The target is a SKP1 component dimerisation domain-containing protein from Steinernema hermaphroditum.

Target sequence: MASFLQFESNEGHIFHFPTSFAVHSSLLQQMFSDHGFESPEDATKEVIPLFSLDSSTLKHLGEWIKLVNLEEPISEEQLLQNRYTVGLPQEEEDLFESLDRADLSKLIVAAYFFECGLLTENLIKYVHSRLEGLSSEQMTQWLGLEDDKKRPMTEENEEGDLKRRRA

Starting minibinder sequence: EEEEEEEEEADEEAKMVLKLLARAVRASSKSGNSRFYDVALDFLEEENPHVRRLKKRVRRWWRRRFGDDDDDDD

This is the structural model for those sequences.
């Protein structure tokens, strides 16, 4: 029988994640063990507020949890081996690709908050694969975070470069 | 109102995460992939004060629910 932990977003929405996720979150493991809980099932009656994590982020985290077999713990050696395996499982890559840059960023923050090493490493691997080999201009374009701000350029710097290139 | 300020701060820090990872890609391009992960994880730890505060808030809430409050967290 599946048991679920309950988490509240900053919007008040309740998300249910299987207790197997807690095995992969060192934050949750430490929280539960500090108070004598012997398993995540001891905490399933509580709604744990996440304060600044929004509902869209928790929705995407839940989608990742459904893609990955979390029933078995992952050792530090297996996590390190996963780091150096080329590529990602296709379903995880498809999920990350479906996210815009803001949602991807928030999912990375959530993975790091929970100290979920598998998700954190896989998100970092995904970002690395998208940015590796790109120029700084191409990285900025992929990031999308700066493209809506056009700053006035000082004439001295830009005009000088253009004059040299004209020749 | 307080909720709006927290959301704006979290959004700004999330935007910084991808910039930090891009810096890690550039910093590790000549040193190999193993250095990239170390740099990236260090950046995530050092440059996300909001995540640190969030962890503290959730842990503090949890302690109040099930144990005595420890006052030495600043």
């Amino acid at each position: 029988m599946a048991s679920f932990l309950q988490f509240e977003s900053n919007e008040g929405h309740i998300f249910h994640f299987p207790t197997s996720f807690a095995v992969h979150s060192s934050l949750l493991q430490q929280m539960f063990s500090d108070h004598g809980f012997e398993s995540p099932e001891d905490a399933t009656k509580e709604v744990i507020p996440l304060f600044s994590l929004d509902s869209s982020t928790l929705k995407h985290l839940g989608e990742w949890i459904k893609l990955v077999n979390l029933e078995e713990p992952i050792s530090e050696e297996q996590l390190l081996q996963n780091r150096y395996t080329v590529g990602l499982p296709q379903e995880e890559e498809d999920l990350f690709e479906s996210l815009d840059r803001a949602d991807l960023s928030k999912l990375i923050v959530a993975a790091y908050f929970f100290e979920c090493g598998l998700l954190t490493e896989n998100l970092i691997k995904y970002v690395h694969s998208r940015l590796e080999g790109l120029s700084s201009e191409q990285m900025t374009q992929w990031l999308g975070l700066e493209d809506d701000k056009k700053r006035p350029m000082t004439e001295e710097n830009e005009e000088g470069d253009l004059k040299r290139r004209r020749a | 109102e307080e909720e709006e300020e927290e959301e704006e701060e979290a959004d700004e820090e999330a935007k910084m995460v991808l910039k930090l990872l891009a810096r890690a890609v550039r910093a590790s391009s000549k040193s190999g992939n193993s250095r990239f992960y170390d740099v990236a994880l260090d950046f995530l730890e050092e440059e996300n004060p909001h995540v640190r505060r969030l962890k503290k808030r959730v842990r503090r809430w949890w302690r109040r629910r099930f144990g005595d409050d420890d006052d030495d967290d600043d």

All structures and outcomes here are computational predictions, and none comes from an assay.

The first mutant combines Glu7Ala, Lys55Arg and Phe66His, and scores above the starting design. On the binder's third helix, Arg55 keeps lysine's salt bridge to target Glu115 and adds hydrogen bonds to the backbone of Tyr112 and Phe113, plausibly through its broader guanidinium group. His66 retains the ring packing on target His35 and Phe37 while adding a hydrogen bond to Glu46. Ala7 gives up a hydrogen bond to target Asn10. The individual contributions are unresolved, and all three substitutions carry forward as the parent.

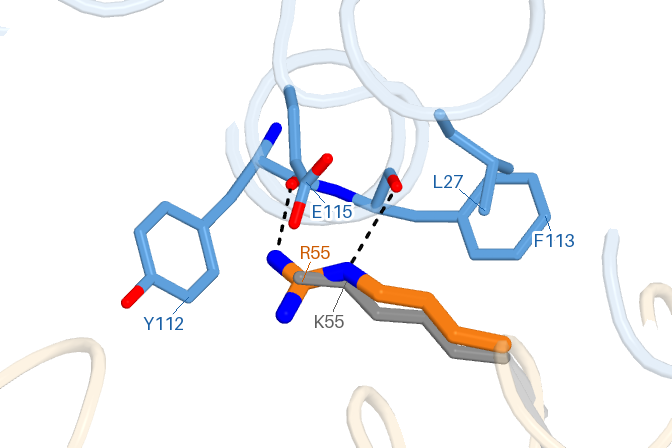
Lys55Arg beside target Leu27, Tyr112, Phe113 and Glu115, with the old side chain gray, the new one orange and target residues blue. The close-ups each come from a single predicted structure, whose polar contacts are dashed; some don't hold up in repeat predictions, and the text doesn't count them.

Leu21Asn, Phe36Thr and Tyr37Glu together are predicted to be severely damaging. The mutant cannot be placed reliably on the target. In the parent, these residues of the first two helices all rest on target Ile124, with Val127, His128 and Lys125 among their other partners. Polar replacements probably strip away the hydrophobic cover this patch needs.

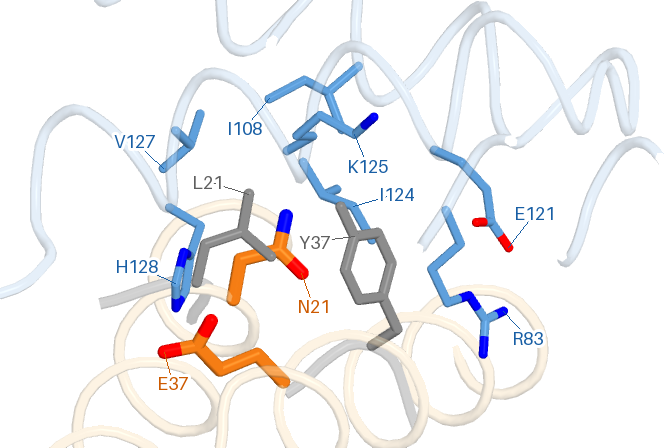
Tyr37Glu and Leu21Asn overlaid on the parent's pose, near target Glu121, Ile124, Lys125 and Val127.

With Ala10Thr and Tyr37Trp, the modelled interaction gets stronger. Trp37 keeps tyrosine's contacts with target Arg83, Glu121, Ile124 and Lys125 and extends to Tyr84, although binder Asp38 loses its salt bridge to Arg83. Thr10, in the opening loop, has no lasting partner, so the larger ring is the likelier cause. This mutant becomes the parent.

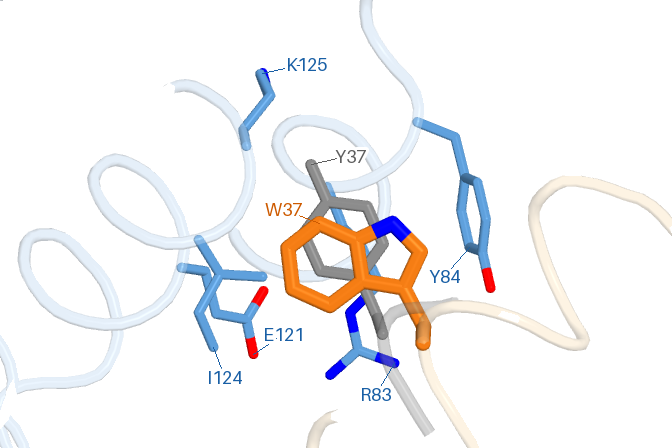
Tyr37Trp among target Arg83, Tyr84, Glu121, Ile124 and Lys125.

The calculation disfavors Glu6Leu with Val25Ala. Leu6 gives the opening loop a contact with target Ser52, but Ala25, on the first helix, keeps only Leu131 and no longer reaches Met139. The shorter side chain may leave a gap between these hydrophobic target residues.

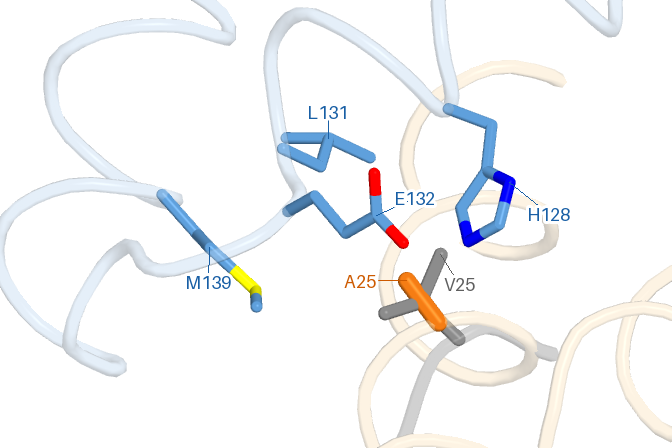
Val25Ala near target Leu131 and Met139.

A mutant carrying Glu6Leu, Met16Glu and Ala22Leu scores below the parent. Leu6 again meets target Ser52, and Glu16 drops a marginal contact with Ser105. Leu22 settles against target Met139 and Leu143, while binder Leu18 loses Leu104, Val127 and Trp142. The added bulk may lift the first helix out of its seat.

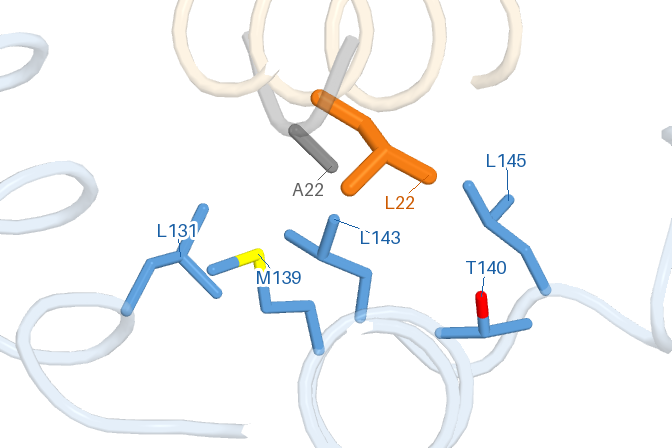
Ala22Leu near target Leu131, Met139 and Leu143.

Pairing Val25Ala with Asp38Tyr is predicted to be very harmful. Ala25 again loses target Met139, and binder Leu18 slips away from Leu104 and Trp142. Position 38, on the second helix, has no persistent target contact as either residue, so any cost of the tyrosine has no direct explanation at the interface.

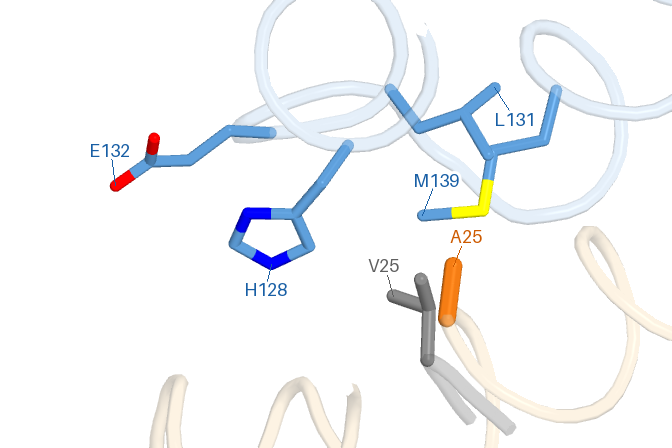
Val25Ala with target His128, Leu131, Glu132 and Met139.

Glu8Ala, Met16Glu and Leu44Met leave the predicted interaction essentially unchanged, and the parent is kept. Neither Ala8 nor Glu16 engages the target. Met44, on the second helix, lets go of target Ile124 but stays on Tyr112, so a flexible hydrophobic side chain of similar size seems acceptable here.

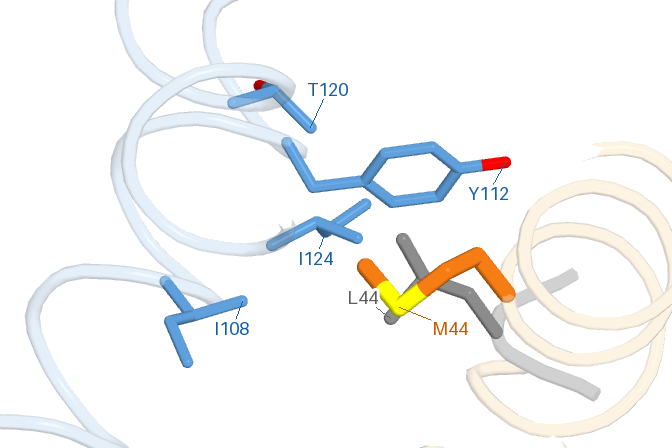
Leu44Met near target Tyr112 and Ile124.

The modelled interaction gets much weaker with Asp38Tyr and Val58Gln. Tyr38 again finds no partner. Gln58, on the third helix, keeps valine's contacts with target Met31, Phe51 and Phe113 and hydrogen-bonds to the Pro49 backbone, but binder Leu54 shifts off Phe51 and Leu53. A longer, polar side chain probably fits this oily pocket poorly.

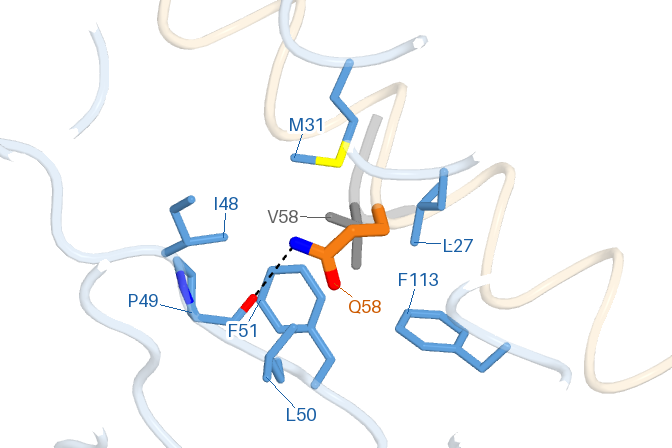
Val58Gln among target Met31, Pro49, Phe51 and Phe113.

Ser34Glu with Val58Gln is disfavored by the calculation. Glu34, on the second helix, only grazes target Tyr84, as serine does. Gln58 makes the same backbone hydrogen bond but loses target Phe51, and binder Leu54 again leaves Phe51 and Leu53. The repeated shift suggests that glutamine disturbs its neighbor's packing.

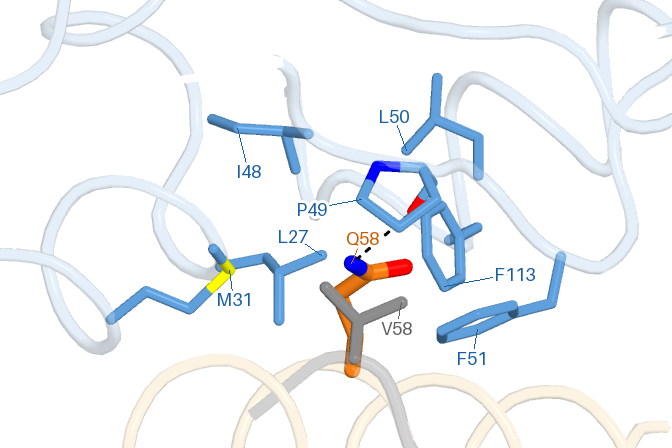
Val58Gln with target Pro49, Leu50, Phe51 and Phe113.

Val25Ala combined with Ser34Glu scores far below the parent. Glu34 stays at the fringe by target Tyr84, and Ala25 once more loses Met139. Every mutant with Ala25 fares worse, which supports valine here, though this small contact change does not explain the size of the drop.

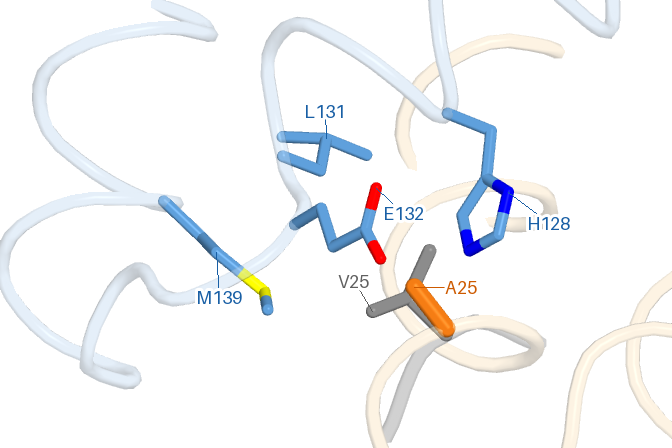
Val25Ala beside target Leu131 and Met139.

Val17Ile, Leu18Met and Phe36Tyr are predicted to be highly damaging as a set. Ile17 only brushes target Ile108 and Val109, where valine packs, and binder residues 14 and 17 lose their backbone hydrogen bonds to Ser105. Met18 gives up target Arg101 and Leu104. Tyr36 adds a hydrogen bond to the Ile124 backbone, apparently too little to compensate. The first helix seems sensitive even to conservative changes of shape.

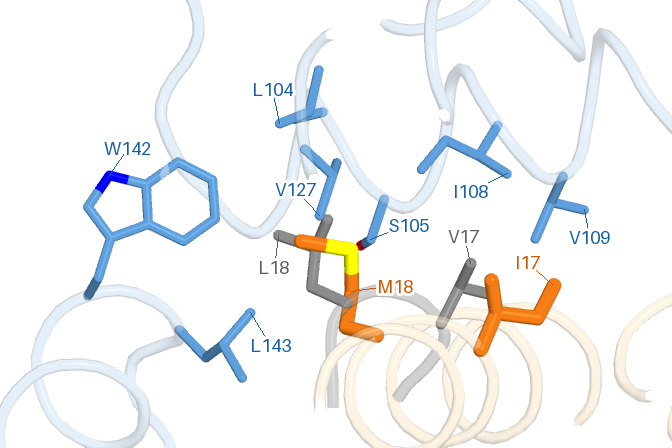
Leu18Met and Val17Ile near target Leu104, Ser105, Ile108, Val109 and Trp142.

Lys15Arg with Asn48Met is predicted to be harmless but no improvement, so the parent stays. Arg15 loses lysine's contacts with target Arg101, Ala102 and Leu143. Met48, in the loop before the third helix, gains hydrophobic packing on target Val109 and Tyr112, which asparagine lacks. The loss and gain may cancel, or both may matter little.

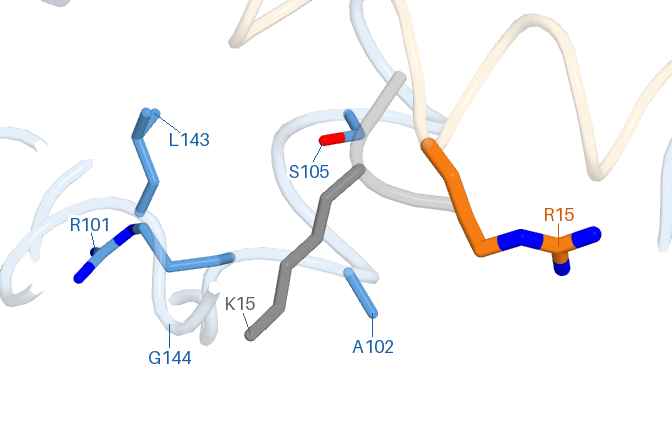
Lys15Arg near target Arg101, Ala102 and Leu143.

Val17Ala, Arg26Met and Leu44Val weaken the modelled interaction. Ala17 keeps target Ile108 but loses Val109 and the hydrogen bond to Ser105, while Val44 falls short of Ile124. Met26 adds target Leu131 to its Met139 contact, but binder Val25 loses Met139. Shortening two hydrophobic side chains plausibly costs more than methionine adds.

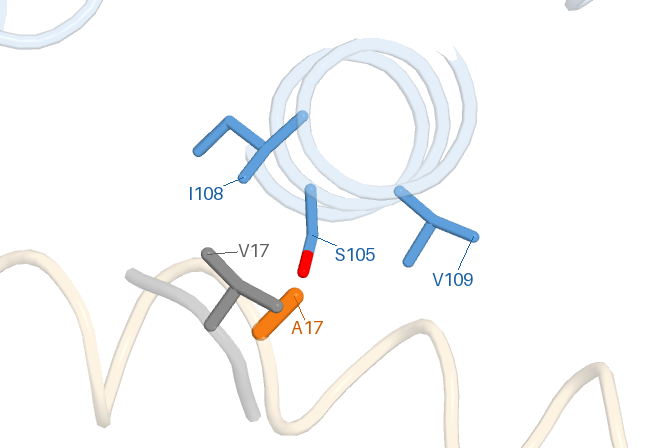
Val17Ala beside target Ser105, Ile108 and Val109.

The calculation strongly disfavors Phe36Glu with Trp62Ile. No dependable binding arrangement emerges. In the parent, Trp62 on the third helix fills a broad pocket including target Met31, Phe32, His35, Phe37 and Ile48, and hydrogen-bonds to the Met31 backbone. Isoleucine lacks both the area and the donor, while Glu36 would put a charge against target Ile124. Either could be responsible.

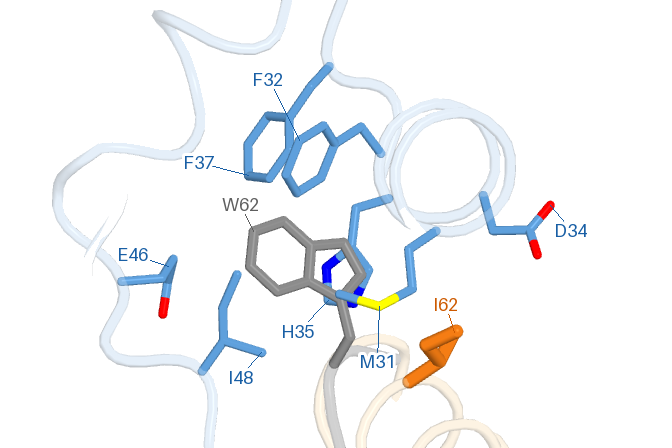
Trp62Ile near target Met31, Phe32, His35, Phe37 and Ile48.

A mutant with Ala14Gln, Arg55Asn and His66Asp scores well below the parent, by a wide margin. Gln14 adds packing on target Lys106. Asn55 trades the salt bridge to target Glu115 for a hydrogen bond and loses the Tyr112 backbone. Asp66 holds target His35 but loses Phe37 and Glu46, whose charge may repel it. Both third-helix changes seem ill suited to their acidic partners.

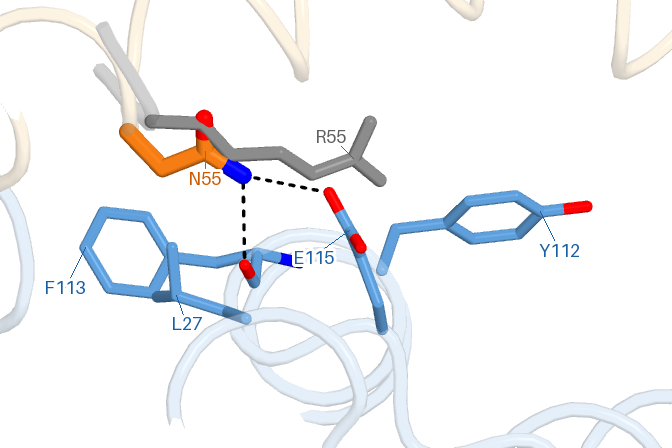
Arg55Asn with target Leu27, Tyr112, Phe113 and Glu115.

Leu44Thr and Arg59Phe make the modelled interaction far weaker. The smaller, more polar Thr44 keeps target Tyr112 but loses Ile124. Phe59 adds target Gln30 to arginine's contacts with Leu27 and Met31, yet binder Val58 loses Met31 and Trp62 loses Ala43. The rigid ring may nudge the third helix out of place.

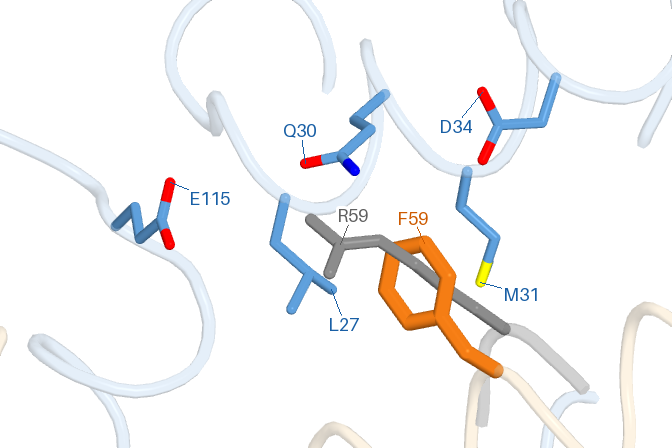
Arg59Phe near target Leu27, Gln30 and Met31.

Asn33Ser with Asn48Trp is predicted to be harmful. Ser33, on the second helix, remains peripheral near target Tyr84. Trp48 reaches target Val109 and Tyr112, as Met48 does, but binder Leu44 now loses Tyr112. The bulky ring may displace an existing contact in making its own.

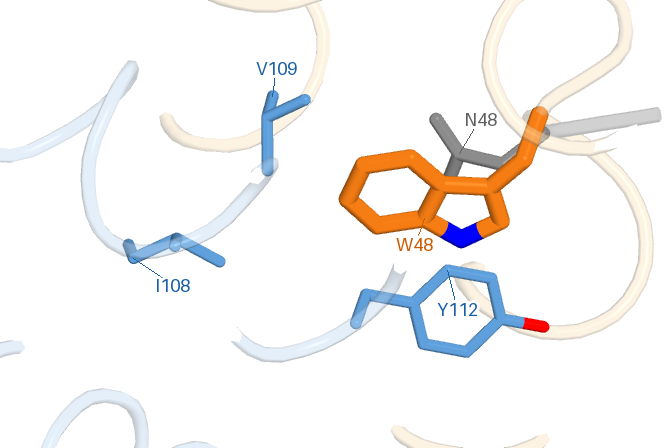
Asn48Trp beside target Ile108, Val109 and Tyr112.

Leu44Tyr with Arg63Gly is heavily disfavored by the calculation. Tyr44 keeps leucine's partners and adds target Ile108 and Thr120, so lost packing there is no explanation. Gly63 retains only a faint touch on target His35, and glycine may also loosen the third helix. A cost from burying tyrosine's hydroxyl cannot be excluded.

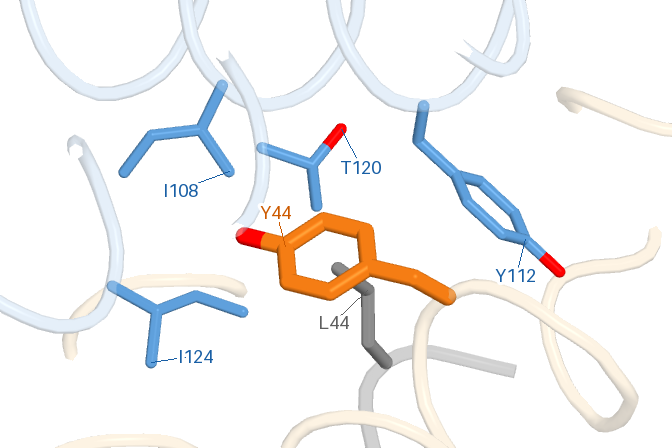
Leu44Tyr among target Ile108, Tyr112, Thr120 and Ile124.

The best design overall is the third mutant, carrying Glu7Ala, Ala10Thr, Tyr37Trp, Lys55Arg and Phe66His. It scores above the start, and its interface is predicted with confidence.

Final sequence: EEEEEEAEETDEEAKMVLKLLARAVRASSKSGNSRFWDVALDFLEEENPHVRRLRKRVRRWWRRRHGDDDDDDD

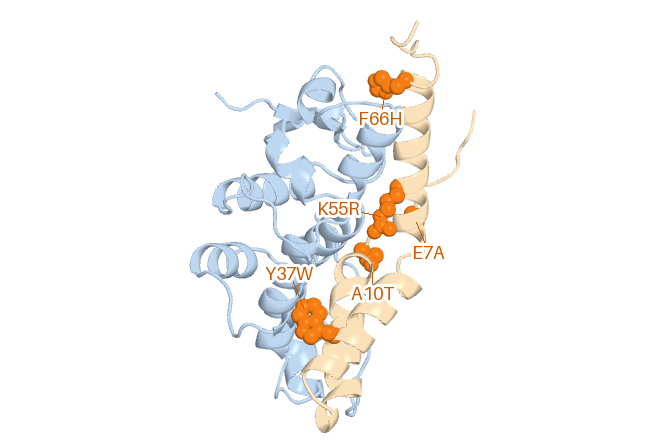
The final complex, with the target pale blue, the binder pale orange and side chains that differ from the start as orange spheres.

The predictions favor closely fitted hydrophobic side chains on all three binder helices, though every substitution was tried in company. On the first, Val17, Leu18, Leu21 and Val25 cover target Ile108, Val127, Leu131, Met139 and Trp142. On the second, aromatic Phe36 and Trp37 surround target Ile124, while leucine or methionine at 44 meets Tyr112. On the third, Leu54 and a compact, nonpolar Val58 sit on target Phe51 and Phe113, and Trp62 fills the pocket by Phe32 and Phe37. Polar contacts are favored alongside this packing, with Arg55 at target Glu115 and His66 at Glu46.

The calculation argues against polar replacements at binder positions 21, 36, 37 and 58, smaller side chains at 17, 25, 44 and 62, and glycine at 63. It also discourages bulky residues at 22, 38, 48 and 59, where any new contacts tend to come with the loss of neighboring ones.